# Mutating a nanobody against a YgiT-type zinc finger protein

The starting design was a 124-residue nanobody modelled against a YgiT-type zinc finger protein from Chloroflexota.

Target sequence: MRCPYCHAPMIEELLDYIVEIESQEITLEDVPTWVCESCDHTQVDEDVIEAIEDMLAHLDTVQAGSEEE

Starting nanobody: QVQLVESGGGLVQAGDSLRVSCAGSGFDLSRRSMGWFRQAPGKEREFVASIDSDGSTEYADSVRGRFTISRDNAESMMYLQMNSLKPEDTAVYYCAALRRLSISGVWIFNVRYWGQGTQVTVSS

Here is the predicted structure of the unmutated complex.
């Protein structure tokens, strides 16, 4: 996979992301992320986006102590 | 070698303004998203503000309307203007070089480089 901006190869890395929810810092560990070797362009596949969305929805539900519709 | 060096912290009174600065070296600051995080004693570190390479900004709700993040790419500097300071703003403020993504309206951050921090203390 090549970067659309600088044409350098992109490498898939497992990256940690910080999320702040209700004044708590949560770390999403080992998220597969395509990273350009030359610039800092990053790309996350659609199935990974969906997995993160599911995790965020569960964290919000647990933190709020309420059920979602 | 990459360095982020914060400066401009200090002791101020509630209602005062203060500007903290972050000097970047060893990388092209103009092509990166940058941000500020803070950590108060006995608390977890929290997001304060971020700015991407095209100038788009995001703020934590607790500081929105009072703090302004900015960058000066020619001087390799990032700033945080803090107005209407409150005792709750007391913390060590960390400069960060980062990647940010918005997923379902929530920002997530991969921090590549951290600064050493500068202390801001707001007395009542």
């Amino acid at each position: 996979m090549r970067c659309p901006y600088c044409h350098a190869p992109m490498i898939e890395e497992l990256l940690d992301y910080i999320v702040e929810i209700e004044s708590q810092e949560i770390t999403l560990e080992d998220v597969p992320t395509w990273v350009c070797e030359s610039c800092d362009h990053t790309q996350v596949d659609e199935d990974v986006i969906e997995a993160i969305e599911d995790m965020l929805a569960h964290l919000d539900t647990v933190q709020a102590g309420s059920e979602e519709e | 070698q990459v360095q982020l060096v914060e400066s401009g912290g200090g002791l101020v009174q509630a209602g005062d303004s203060l500007r903290v600065s972050c000097a970047g070296s060893g990388f092209d600051l103009s092509r990166r998203s940058m941000g500020w995080f803070r950590q108060a004693p006995g608390k977890e570190r929290e997001f304060v503000a971020s700015i991407d390479s095209d100038g788009s900004t995001e703020y934590a709700d607790s500081v929105r309307g009072r703090f302004t993040i900015s960058r000066d790419n020619a001087e390799s500097m990032m700033y945080l203007q803090m107005n209407s300071l409150k005792p709750e703003d007391t913390a060590v403020y960390y400069c960060a070089a980062l990647r940010r993504l918005s997923i379902s309206g929530v920002w997530i951050f991969n921090v590549r480089y951290w600064g050493q921090g500068t202390q801001v203390t707001v007395s009542s």

Residues are numbered sequentially along each chain, not by an antibody scheme. All structures and binding effects here came from computation, not measurement.

The nanobody sat on the target mainly through its third binding loop, CDR3. Its Leu101, Ile108 and Asn110 gathered around Tyr17 on a target strand, while its Phe109 paired backbones with target Ile18. Binder Ile103, Ser104 and Val106 met a target helix at Ile52, Glu53 and Leu56. Binder Arg99 and Arg112, along with Arg32 in CDR1, formed salt bridges to Asp40 in a target loop.

Each trial mutated the current lead, initially this design. Mutated residues always belong to the binder and lie in CDR3 unless noted.

1. Aspartate in place of Ile103, serine in place of Ile108 and methionine in place of Phe109 were likely a large setback. The isoleucines had covered target Ile52 on the helix and Tyr17 and Val19 on the strand, greasy surfaces that small polar groups probably suit poorly. The variant had no reliable pose to confirm this.

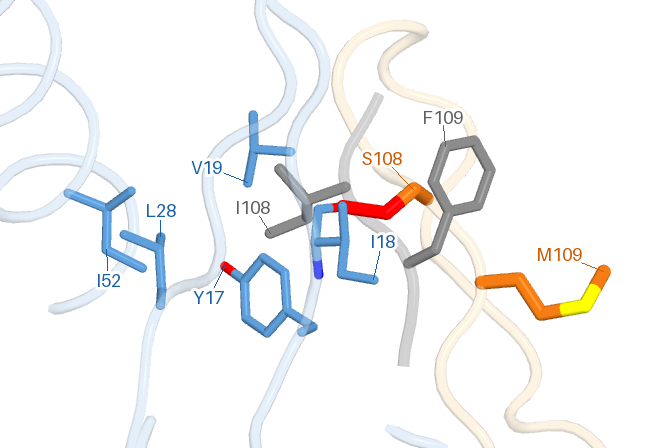
Serine in place of Ile108 and methionine in place of Phe109 near target Tyr17, Ile18 and Val19, with old side chains gray, new ones orange and target residues blue. Throughout, dashed lines are the polar contacts of just the one model drawn; the text goes by what most predictions agree on, which may be fewer bonds.

2. Applied to this binder, asparagine in place of Arg99, tyrosine in place of Leu101 and lysine in place of Asn110 were predicted to be very detrimental to binding. The new contacts were uncertain, but asparagine could not keep the salt bridge to target Asp40, and lysine may have brought an unwelcome charge beside target Leu15 and Tyr17.

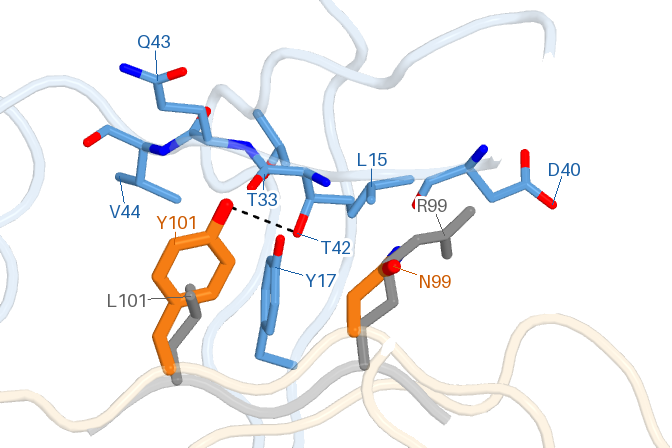
Tyrosine in place of Leu101 and asparagine in place of Arg99, with target Tyr17, Asp40 and Thr42.

3. According to the prediction, methionine in place of Ile108, glycine in place of Asn110 and serine in place of Arg112 made the binder worse at holding the target. No dependable pose emerged. Losing the side chains that had hydrogen-bonded to the target's Asp16 backbone and paired with its Asp40 plausibly contributed.

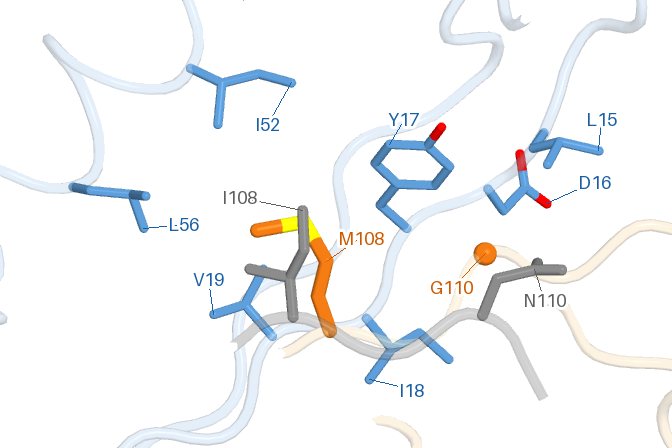
Methionine in place of Ile108 and glycine in place of Asn110, with target Leu15, Asp16, Tyr17 and Val19.

4. Tyrosine in place of Arg99, valine in place of Ile103 and threonine in place of Val106 were likely a setback. The nanobody settled differently: its residue 99 left target Asp40 for Pro32, and its residue 103 left target Ile52 and Glu53 for Leu28, Met55, Leu56 and Leu59. The threonine only grazed target Met55. No single mutation could be blamed.

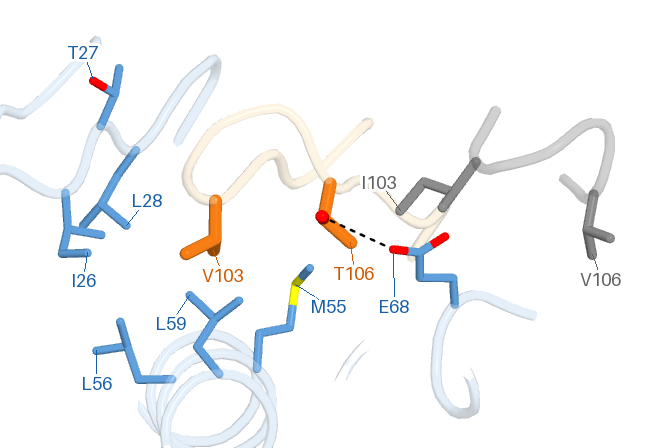
Valine in place of Ile103 and threonine in place of Val106 near target Leu28, Met55 and Leu56, with the old binder laid onto the new pose.

5. Valine in place of Ile103, threonine in place of Val106 and leucine in place of Asn110 were predicted to be detrimental to binding. The variant could not be placed reliably. A shorter side chain at target Ile52 and a more polar one at target Leu56 may have loosened the helix contact.

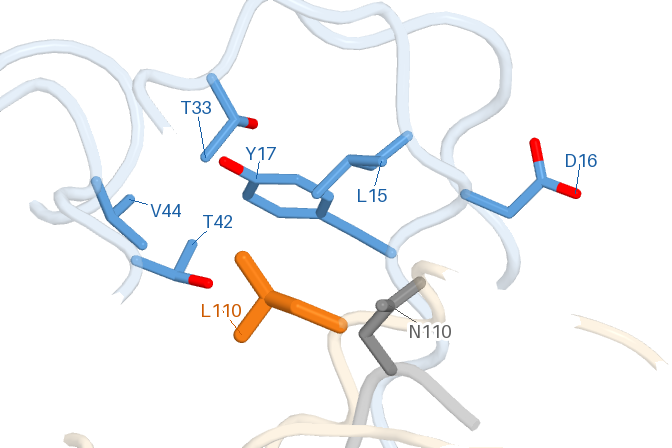
Leucine in place of Asn110, with target Leu15, Tyr17 and Thr42.

6. In the prediction, histidine in place of Ser104, valine in place of Phe109 and arginine in place of Asn110 made the binder much worse at holding the target. The serine had hydrogen-bonded to target Glu53, and the asparagine had nestled against target Leu15 and Tyr17. Arginine may have been too long there, though its position remained unresolved.

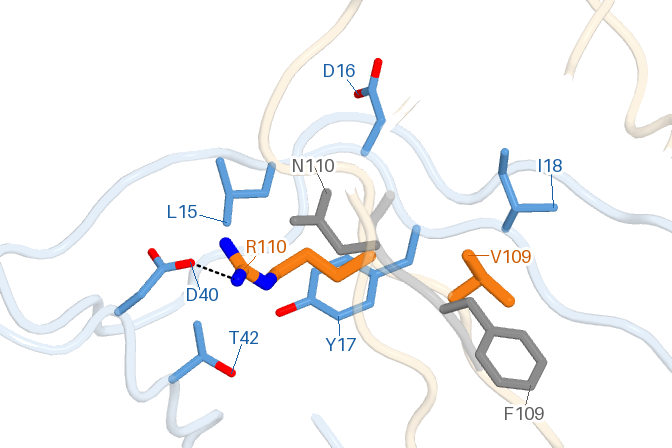
Arginine in place of Asn110 and valine in place of Phe109, with target Leu15, Tyr17 and Ile18.

7. Isoleucine in place of Leu101, glutamine in place of Ile103 and isoleucine in place of Ser104 were likely a major setback. No trustworthy pose resulted. Judging from the old contacts, the mutations offered a polar group to the target's greasy Ile52 and removed a hydrogen-bond partner from its Glu53.

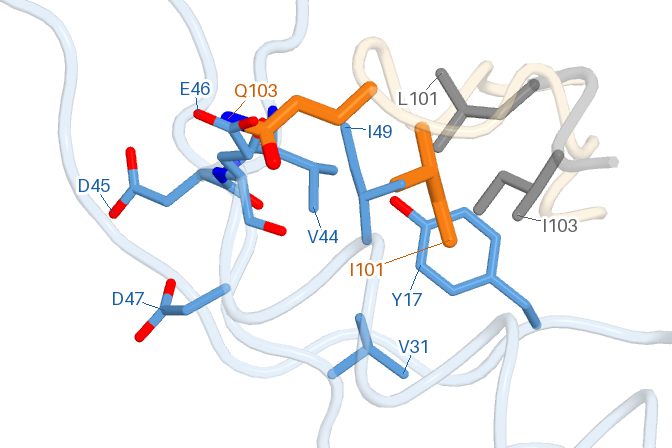
Glutamine in place of Ile103 and isoleucine in place of Leu101 near target Tyr17, Val44 and Ile49, with the variant laid onto the earlier pose.

8. Applied to this binder, glutamate in place of Trp107, arginine in place of Asn110 and asparagine in place of Arg112 were predicted to harm binding severely. The tryptophan had only brushed target Ile18 and Val19. With the new arrangement uncertain, possible causes included crowding at target Tyr17, a lost salt bridge to target Asp40 and added negative charge facing an acidic protein.

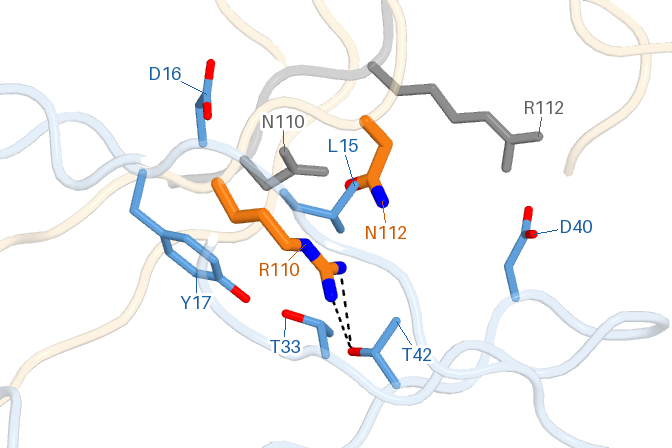
Arginine in place of Asn110 and asparagine in place of Arg112, with target Leu15, Tyr17 and Asp40.

9. Proline in place of Ile103, threonine in place of Ile108 and leucine in place of Asn110 were likely a large setback. No convincing pose was found. As in the first trial, both isoleucines were gone, probably reducing hydrophobic cover on the target's helix and strand, and proline may also have bent the loop.

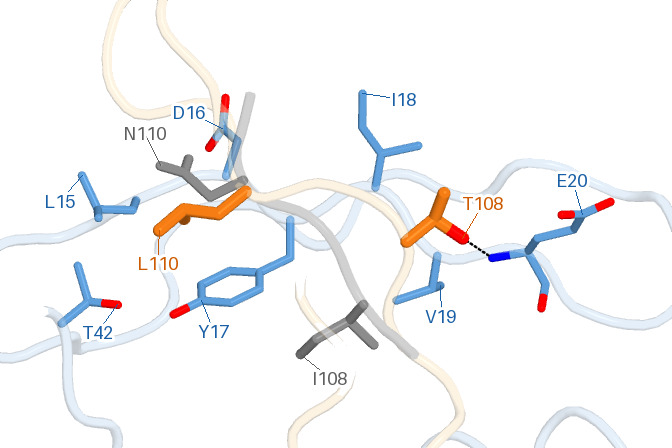
Leucine in place of Asn110 and threonine in place of Ile108, with target Leu15, Tyr17 and Val19.

10. According to the prediction, tyrosine in place of Arg99, arginine in place of Ser104 and leucine in place of Asn110 made the binder better at holding the target. The tyrosine lay against target Leu15, Val35, Asp40 and Thr42 and hydrogen-bonded to the target's Cys36 backbone. The arginine reached the target's Glu53 backbone and Ala57, and the leucine touched target Leu15, Tyr17 and Thr42. Binder Trp107 and Val111 gained backbone pairing with target Glu20 and Asp16, respectively. Together these apparently outweighed the salt bridges lost from binder positions 99 and 112. The same tyrosine and leucine had appeared in losing variants, so their companions mattered. This became the current lead.

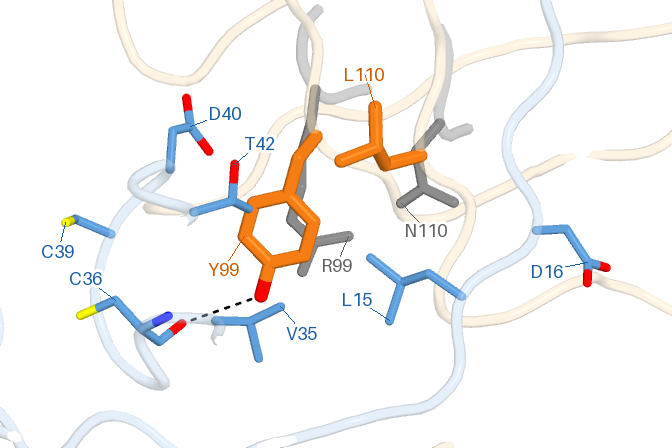
Tyrosine in place of Arg99 and leucine in place of Asn110, with target Leu15, Val35, Cys36, Asp40 and Thr42.

11. Tyrosine in place of Arg32 in CDR1, proline in place of Ile103 and threonine in place of Val106 were likely a severe setback. The arginine had hydrogen-bonded to the target's Cys39 backbone, while the other two had touched its helix. Disturbing both regions may explain the result, but the new contacts could not be trusted.

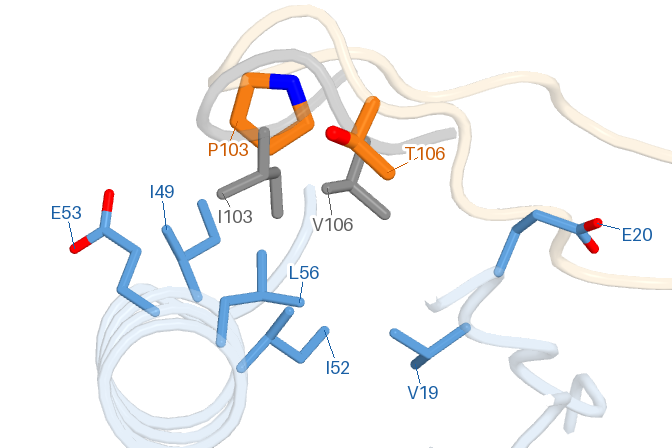
Proline in place of Ile103 and threonine in place of Val106 near target Ile52, Glu53 and Leu56, with the variant laid onto the earlier pose.

12. Applied to the current lead, lysine in place of Arg32 in CDR1, glutamine in place of Tyr99 and tyrosine in place of Leu110 were predicted to be highly detrimental to binding. The pose was unresolved. Glutamine lacked the ring that had covered target Val35 and Thr42, and tyrosine may have been too bulky beside target Leu15 and Tyr17.

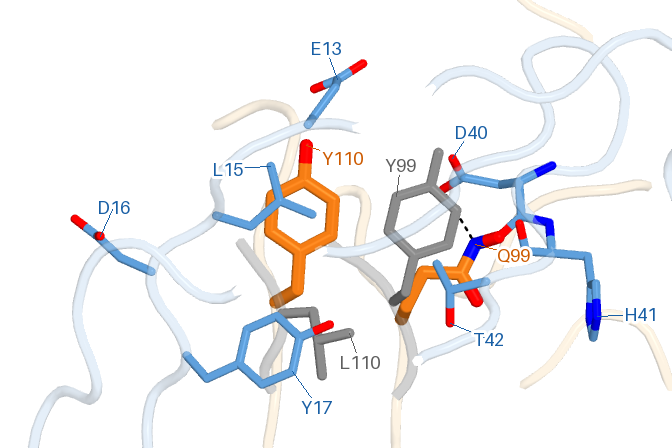
Glutamine in place of Tyr99 and tyrosine in place of Leu110, with target Leu15, Tyr17, Asp40 and Thr42.

13. As modelled, glutamate in place of Arg31 in CDR1, isoleucine in place of Arg104 and glycine in place of Leu110 made the binder far worse at holding the target. The glutamate found no lasting partner, and the isoleucine touched target Glu53 and Leu56 without the former hydrogen bond. Glycine merely skimmed target Asp16 and Tyr17, probably leaving the leucine's space unfilled.

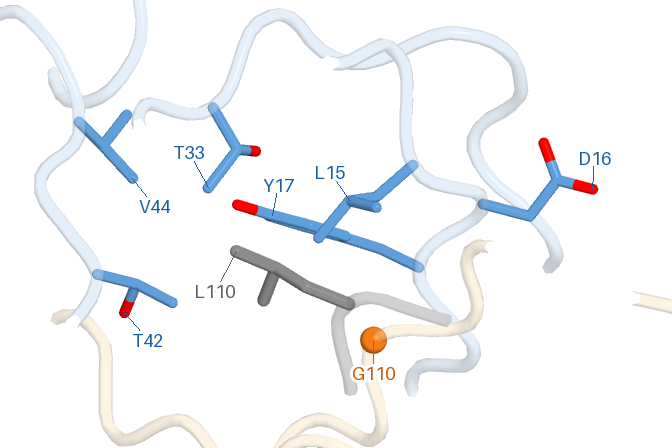
Glycine in place of Leu110, with target Leu15, Asp16, Tyr17 and Thr42.

14. Leucine in place of Ser102, leucine in place of Ile103 and glutamine in place of Leu110 were likely an improvement. Binder position 102 made no steady contact before or after, while binder Leu103 kept target Ile52 and Glu53 and added Ile49. The glutamine rested against target Tyr17 and Thr42 and hydrogen-bonded to both, suggesting that an amide suited their hydroxyl groups. Binder Val106 lost target Leu56, and binder Trp107 lost its backbone pairing. No mutation was tested alone, and all three passed into the current lead.

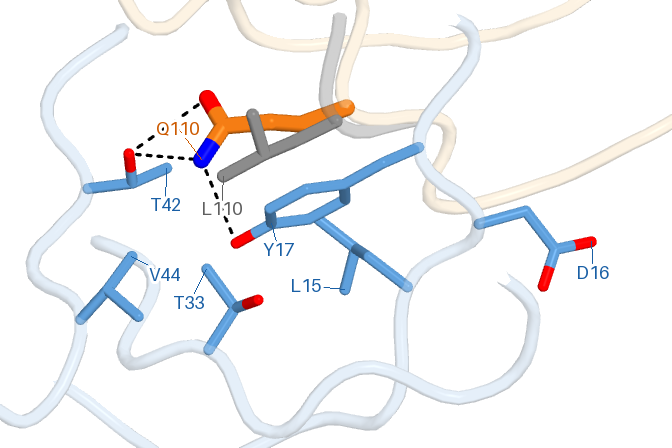
Glutamine in place of Leu110, with target Leu15, Tyr17 and Thr42.

15. Lysine in place of Tyr99, phenylalanine in place of Ile108 and serine in place of Val111 were predicted to be very detrimental to binding. Without a reliable pose, the reasons stayed tentative. Lysine could hardly copy the tyrosine's broad contact around target Val35, and phenylalanine may have crowded target Tyr17 and Val19.

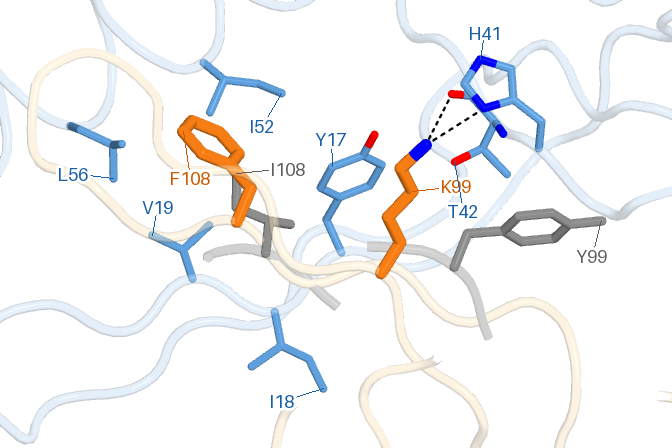
Lysine in place of Tyr99 and phenylalanine in place of Ile108, with target Tyr17, Val19 and Thr42.

16. According to the prediction, aspartate in place of Tyr99, glutamate in place of Arg104 and histidine in place of Val111 made the binder much worse at holding the target. The tyrosine and arginine had lain against target Asp40 and Glu53, respectively, so the new acids would probably be repelled. The variant's placement was too uncertain to show this directly.

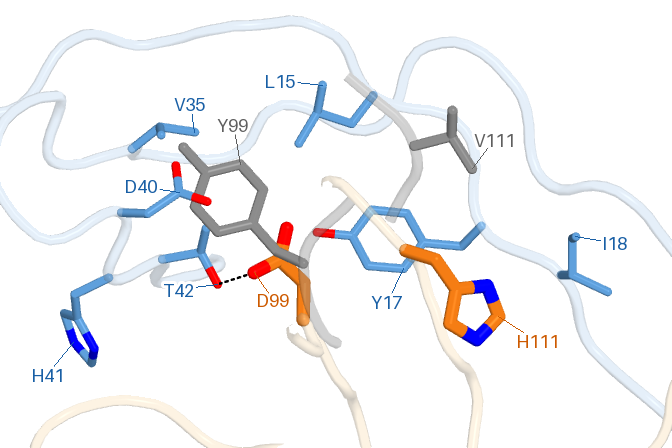
Aspartate in place of Tyr99 and histidine in place of Val111, with target Leu15, Val35, Asp40 and Thr42.

17. Serine in place of Arg104, arginine in place of Trp107 and proline in place of Gln110 were likely a large setback. The serine lost touch with target Glu53, and the proline met target Tyr17 without the glutamine's hydrogen bonds. Binder Tyr99 also lost its bond to target Cys36. The new arginine gained a salt bridge and backbone pairing with target Glu20, and binder Arg100 engaged target Asp40 and Thr42, but these apparently did not compensate.

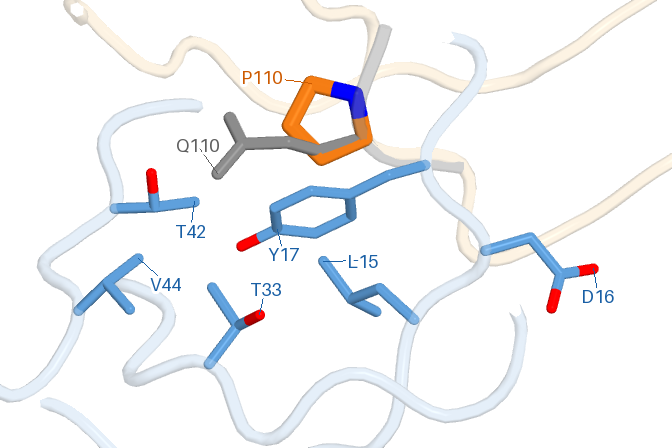
Proline in place of Gln110, with target Leu15, Tyr17 and Thr42.

The best design came from trial 14 and carried Tyr99, Leu102, Leu103, Arg104 and Gln110. It was predicted to bind far better than the starting design, with moderate confidence in its modelled interface.

Final nanobody: QVQLVESGGGLVQAGDSLRVSCAGSGFDLSRRSMGWFRQAPGKEREFVASIDSDGSTEYADSVRGRFTISRDNAESMMYLQMNSLKPEDTAVYYCAALYRLLLRGVWIFQVRYWGQGTQVTVSS

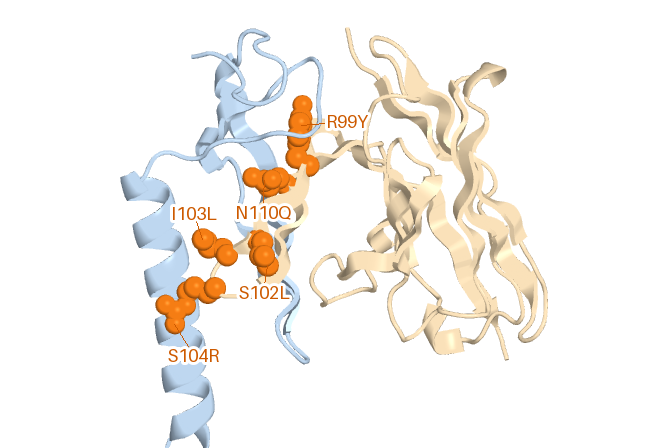
The whole final complex, with the target pale blue, the binder pale orange and side chains that differ from the start as orange spheres.

The predictions favor a CDR3 that spans the target's strand, helix and Asp40 loop, although each preference is an inference from mutations made in groups. Along the strand, they favor isoleucine at binder position 108 against target Tyr17 and Val19, with binder positions 109 and 111 pairing backbones with target Ile18 and Asp16. Binder position 110 appears to need a medium-sized, uncharged side chain, such as a glutamine that can hydrogen-bond to target Tyr17 and Thr42.

At the helix, the predictions favor leucine or isoleucine at binder position 103 and accept arginine at 104 beside target Glu53. At the loop, they favor tyrosine at binder position 99, covering target Val35, Asp40 and Thr42. Nearby, binder Arg32 pairs with target Asp40, and binder Arg112 with target Glu13 and Glu37.

The binder changes to avoid, on these predictions, are new acidic residues facing this acidic target; smaller or polar residues or proline at 103; threonine at 106; polar or bulkier residues at 108; and glycine, proline, tyrosine or long basic side chains at 110.